# Tuning a minibinder against a DinB family protein

Target, a DinB family protein from Bacillaceae: MNHYLFDQLEHVRGITLKVLERVNEEDADVVHDGFRNSIRWNVGHIYLVQEQLAFGPIGLSQHIPHDYSSLFSPGTSPKDWELEVPTLNELRGLLQEQPKRVKQQLSYRLDEEVTRPHTTKSGIHLETVAEFLSFSLFHEGIHMNTIVNYHKLNKYKQK

Starting binder, 86 residues: QDRSENRLELSAFSFMGFLAAMRAYNEFAEDNGDDPVDEDYLQRYVRYFRRRLRRFGGDIDDISFDSFSFSFSSDDDDDDFFDFSR

The predicted pose of the binder on its target:
């Protein structure tokens, strides 16, 4: 009954990965005037926040590589990066594996109430595994849309 | 907040994110000469979300898509979440 959610997550991730096939390393760190971040930041942010939404609320281990929280958390910016950043190829590998691990660990737990519920600033209560994963569709969608917009801006070379 | 209202709002956000991703990808695909999202697959997801929204008292036709990118731009701080690693 809940396989639809994993199909949706996998499909959206597949689209994110298809977009990344067209992004070059040299373009990944461009920050356009009036914007706060870059393609690489948004890609890392998608991965990081999915780990947090999928595994944090029920206390499962998160696969967050060293420094990812410092690089990609809400409120960070590539303008302030002082650490070596992962390549797009490294990020692609993580993004390819993540949906499998999410499905493997959570496919029989979707209705389970989490131990760390959350209420968003807009008042949405996230109390079950399925609710957090449903919210993650929204989250990846808006950041993938931004990646596409940045790619279009890079293509027109508006620096 | 009423549990049904919460489920309606969450379903609407999920649907908006899904549609935003699909629309962004189709524009990207057109610019690069790639195939767009499979229309039958997209229609299946739209029907799924329509049923889900109806279950919680909503209607897919009442959701405004014109303001989606404006209200939830990735340039916005999404500090709505906490780190759950602890």
């Amino acid at each position: 009954m809940n396989h639809y959610l994993f199909d949706q997550l996998e499909h959206v991730r597949g689209i994110t990965l298809k977009v990344l096939e067209r992004v070059n390393e040299e373009d990944a760190d461009v920050v356009h005037d009036g914007f706060r971040n870059s393609i690489r930041w948004n890609v890392g942010h998608i991965y990081l926040v999915q780990e947090q939404l999928a595994f944090g609320p029920i206390g499962l281990s998160q696969h967050i590589p060293h420094d990812y929280s410092s690089l990609f958390s809400p409120g960070t910016s590539p303008k302030d990066w002082e650490l070596e950043v992962p390549t797009l190829n490294e990020l692609r590998g993580l993004l390819q594996e993540q949906p499998k691990r999410v499905k493997q660990q959570l496919s029989y737990r979707l209705d389970e109430e989490v131990t760390r519920p959350h209420t968003t600033k807009s008042g949405i209560h996230l109390e079950t595994v399925a609710e957090f994963l449903s919210f993650s569709l929204f989250h990846e969608g808006i950041h993938m849309n931004t990646i596409v917009n940045y790619h279009k801006l890079n293509k027109y070379k508006q620096k | 907040q009423d549990r049904s209202e919460n489920r309606l709002e969450l379903s609407a956000f999920s649907f908006m994110g899904f549609l935003a991703a699909m629309r962004a990808y189709n524009e990207f695909a057109e610019d690069n000469g790639d195939d767009p999202v499979d229309e039958d697959y997209l229609q299946r997801y739209v029907r799924y979300f329509r049923r889900r929204l109806r279950r919680f008292g909503g209607d897919i036709d009442d959701i405004s898509f014109d303001s989606f990118s404006f209200s939830f731009s990735s340039d916005d701080d999404d500090d709505d979440f906490f780190d759950f690693s602890r």

The site is mostly helical. Binder helix 1 runs from the target strand carrying I124 and H125, across F135 and F138, to R22 and K152. Helix 2 meets target Y4, Q8 and H11, while the binder's aromatic tail reaches target L53 and H118.

Every structure and every verdict on binding here is computed, not measured. Each variant is made from the best design so far, the incumbent, and compared with it.

## 1. N6D

Binder N6, in helix 1, hydrogen-bonds to the backbone of target H125. Can aspartate stand in?

Result: The mutation is predicted to be harmful, leaving no reliable pose. Aspartate's side chain cannot donate a hydrogen bond, which may be what this backbone needs.

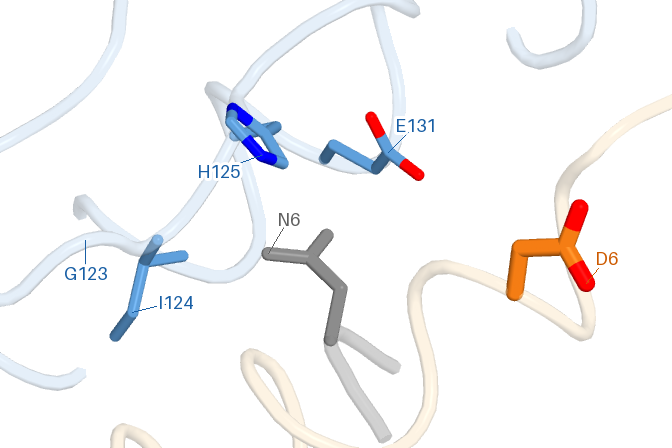
N6D laid onto the incumbent's pose, with the old side chain gray, the new one orange, and target G123, I124, H125 and E131 blue. Dashes in these pictures mark polar contacts in a single prediction; the text counts only contacts that most of the models share.

## 2. Y25E and Y48F

Binder Y25 in helix 1 rests against target I15 and K18, and binder Y48 in helix 2 against target Y4. What if they become glutamate and phenylalanine?

Result: The variant is a poorer predicted binder, and its placement is uncertain. Losing the ring over I15 is a plausible cause, though neither mutation is tested alone.

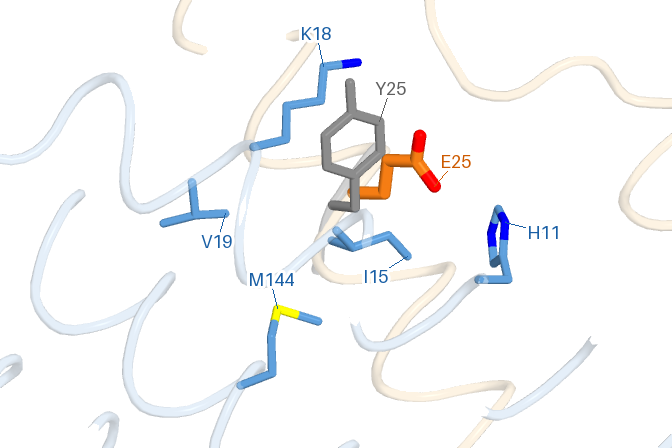
Y25E with target I15, K18 and V19.

## 3. D80F and F81W

Binder D80 in helix 4 touches target K121, and its loop neighbour F81 contacts target L53 and F135. How does more aromatic bulk fare?

Result: A predicted loss, with no dependable binding mode. Either crowding or the removal of an acid near K121 could be responsible.

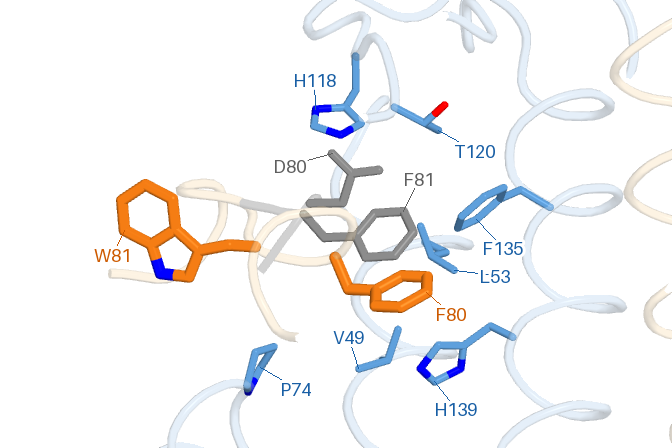
D80F and F81W with target L53, H118, T120 and F135.

## 4. Y48R

What happens if arginine replaces binder Y48, which lies against target Y4?

Result: The swap is predicted to be harmless, and the incumbent stays. R48 finds no lasting partner, but contacts appear elsewhere, including binder Y25 with target V19. The ring at 48 seems dispensable.

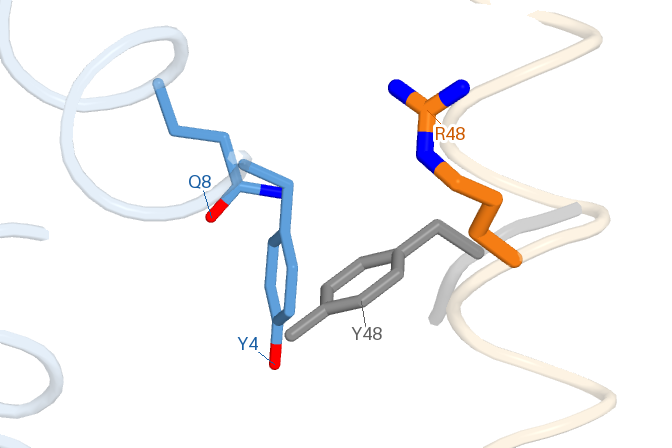
Y48R with target Y4 and Q8.

## 5. N6P

Can proline replace binder N6 and its hydrogen bond to target H125?

Result: The modelled interface deteriorates, and no clear pose emerges. Proline cannot donate that bond and may also distort helix 1.

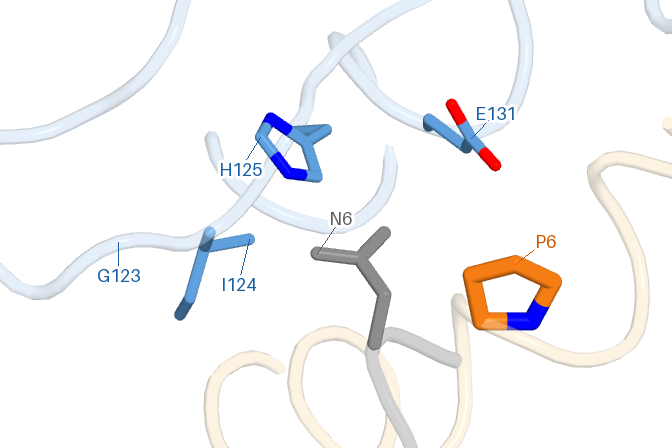
N6P laid onto the incumbent's pose, with target I124 and H125.

## 6. A24E and F68Y

Binder A24 in helix 1 sits against target N145 and V148, and binder F68 in helix 3 against target F138 and I142. Do larger, more polar residues suit these spots?

Result: The pair is predicted to be harmful, and the binder cannot be placed reliably. Burying either a charge or a hydroxyl may be costly.

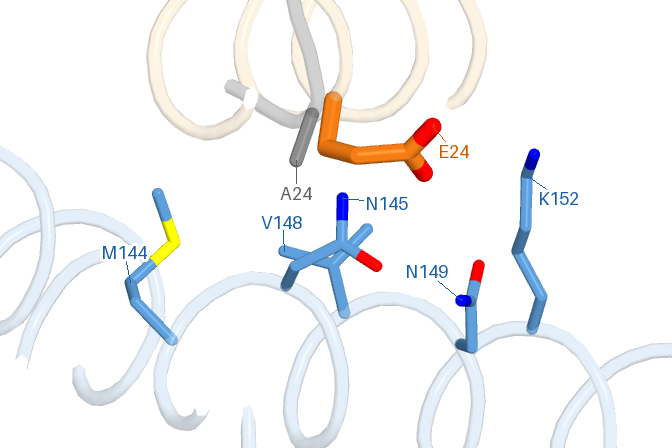
A24E with target N145, V148 and K152.

## 7. E9D

Binder E9, in helix 1, leans on target I124. Does shortening it by one carbon matter?

Result: A predicted loss follows, without a trustworthy pose. The charge is unchanged, so shorter reach or aspartate's weaker helix preference may be to blame.

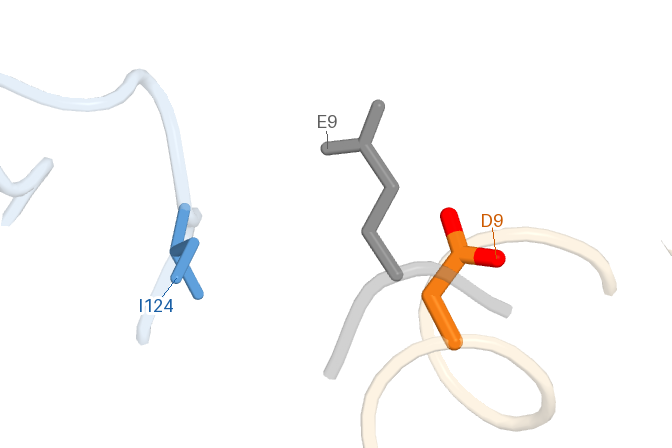
E9D with target I124.

## 8. Y45H

Binder Y45, in helix 2, contacts target Q8. What does histidine do here?

Result: A large predicted gain makes this the new incumbent. Binder H45 still lies against Q8, so the contacts alone do not explain the jump. A smaller polar ring may fit better beside target D7 and Q8.

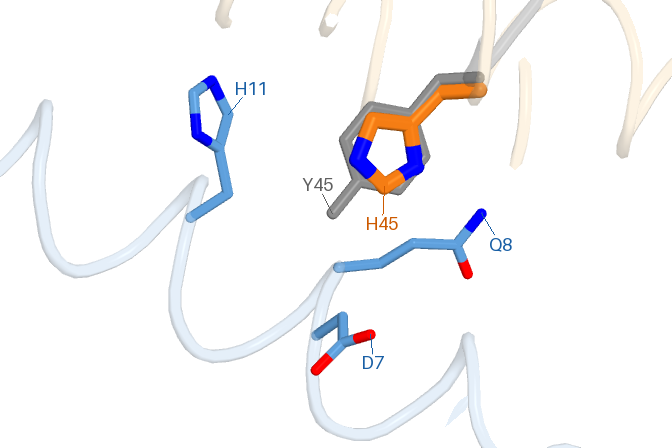
Y45H with target D7, Q8 and H11.

## 9. S14D and F82L

Binder S14 in helix 1 hydrogen-bonds to the backbone of target S134. In the binder's tail, F82 now touches target L53, H118 and F135. Can aspartate and leucine take over?

Result: The modelled interface deteriorates sharply. D14 bonds to S134 but no longer to its backbone, and L82 shifts to target P74. Either a charge in a tight spot or the lost aromatic packing could account for this.

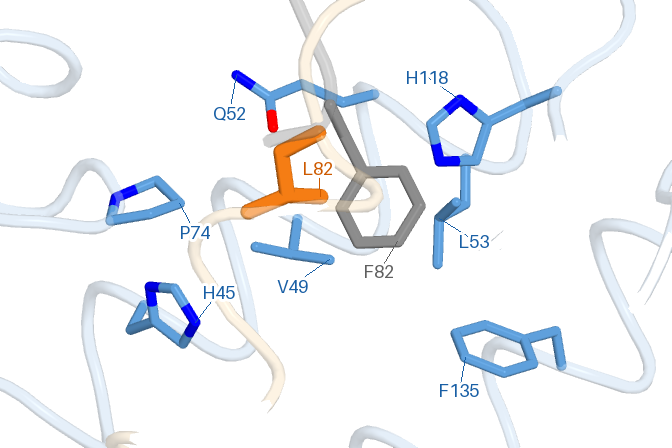
F82L with target L53, P74, H118 and F135.

## 10. L10K and R51Y

Binder L10 in helix 1 nestles among target I124, L126, E131, S134 and F135, while binder R51 in helix 2 only grazes target Y4. What follows from lysine and tyrosine?

Result: This is a far poorer predicted binder. K10 forms salt bridges with target E127 and E131 but leaves L126 and F135, and Y51 has no stable contact. Binder N6, S14 and F49 also lose interactions. The ion pairs probably cannot repay the lost hydrophobic packing, although R51Y may contribute.

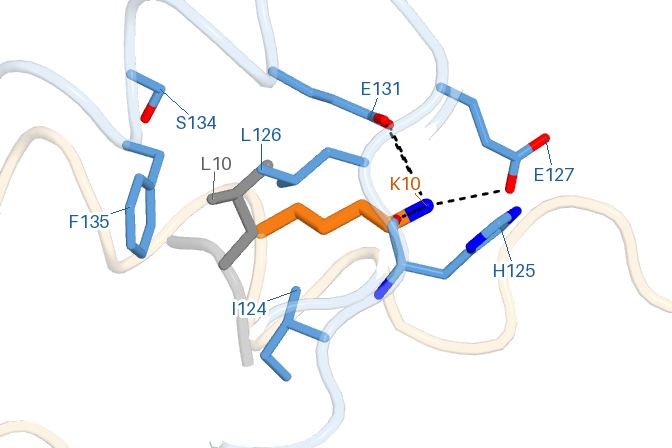
L10K with target I124, L126, E127, E131 and F135.

## 11. F49L

Binder F49, in helix 2, presses against target Q8. Will leucine serve?

Result: The predicted loss is large, and the pose becomes uncertain. The ring may be needed to cover Q8 or to brace the binder's own helices.

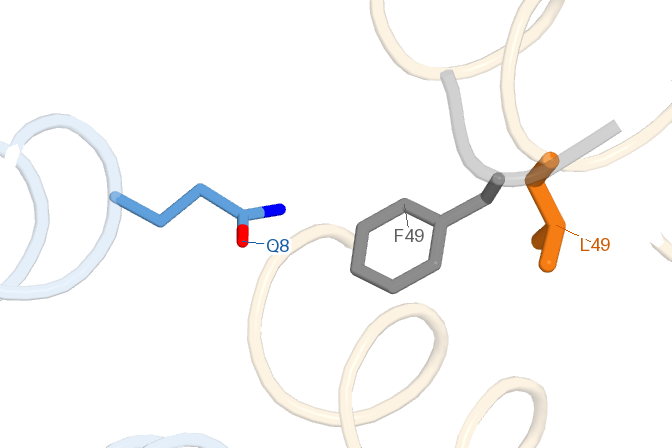
F49L with target Q8.

## 12. Y48I and F82Y

Binder Y48 now hydrogen-bonds to target N2 and touches Y4 and Q8. Binder F82 contacts target L53, H118 and F135. How do isoleucine and tyrosine compare?

Result: The modelled interface improves, and both mutations join Y45H in the incumbent. I48 keeps the Y4 contact, whereas Y82 merely brushes H118. Binder R52 gains packing and a hydrogen bond with target Y4, and binder Y41 bonds to the backbone of target D7. Helix 2 may be better seated, but neither mutation can be credited alone.

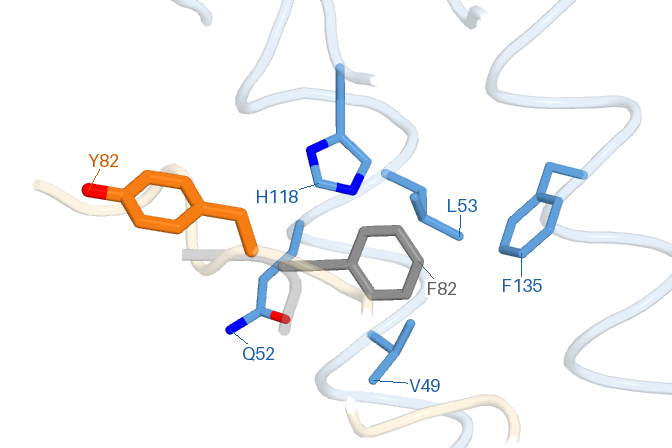
F82Y with target L53, H118 and F135.

## 13. N6A

Binder N6 still bonds to the backbone of target H125. Is helix-friendly alanine an alternative?

Result: It is predicted to be very harmful. A6 makes no persistent contact, and binder E9 loses target I124, though binder R7 gains a salt bridge to target E131. Together with N6D and N6P, this suggests that the amide anchors helix 1 to the strand.

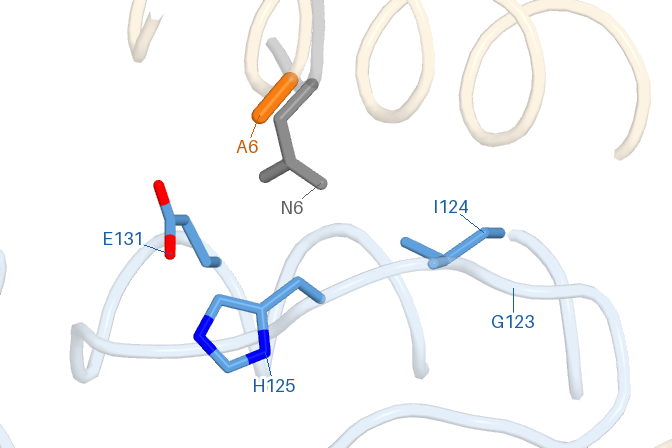
N6A with target I124, H125 and E131.

## 14. N32E

Binder N32, in helix 1, touches target R22. What does a negative charge bring?

Result: The prediction is essentially unchanged, so the incumbent stays. E32 forms salt bridges with target R22 and K155 and a hydrogen bond to H151, while binder D79 loses its bridge to target K121. The new pairs may barely offset the cost of shedding water.

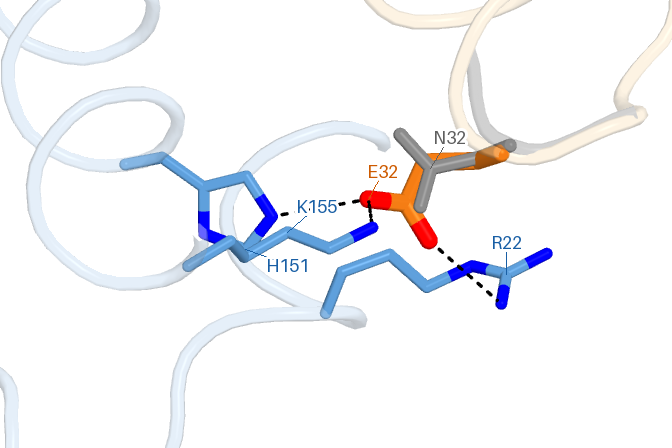
N32E with target R22, H151 and K155.

## 15. F13L and L42V

Binder F13 in helix 1 contacts target S122, I124 and F138, while binder L42 in helix 2 has no regular target partner. What if both shrink?

Result: The pair is predicted to be harmless but is not carried forward. L13 keeps I124 and F138 and trades S122 for F135, and V42 remains unengaged. Leucine appears to supply enough hydrophobic surface.

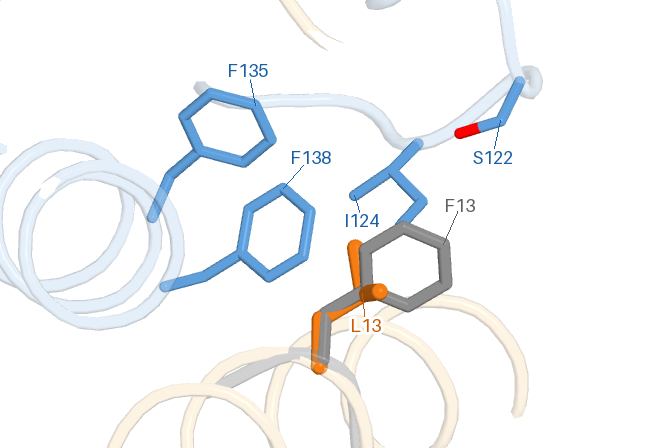
F13L with target S122, I124, F135 and F138.

## The final design and what the target wants

The best design carries Y45H, Y48I and F82Y. It is a far better predicted binder than the start, with a confidently modelled interface.

Final sequence: QDRSENRLELSAFSFMGFLAAMRAYNEFAEDNGDDPVDEDYLQRHVRIFRRRLRRFGGDIDDISFDSFSFSFSSDDDDDDFYDFSR

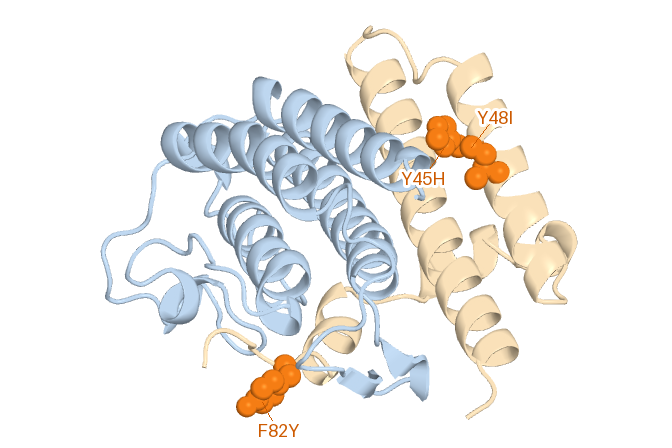
The final complex, with the target pale blue, the binder pale orange, and the Y45H, Y48I and F82Y side chains as orange spheres.

On binder helix 1, the predictions favor asparagine at 6 for the backbone of target H125, and glutamate over aspartate at 9. Paired mutations suggest, less firmly, leucine at 10 and phenylalanine or leucine at 13 for the hydrophobic patch around target I124, small residues at 14 and 24, and tyrosine at 25.

On helix 2, they favor histidine at 45, which hydrogen-bonds to target D7 and Q8 in the final model, and phenylalanine at 49. Position 48 is more tolerant, with isoleucine favored in combination with tyrosine at 82.

The predictions argue against replacing binder N6 and, more tentatively, against charging packed positions or enlarging 80 and 81 together. Extra salt bridges do not in themselves ensure a predicted gain.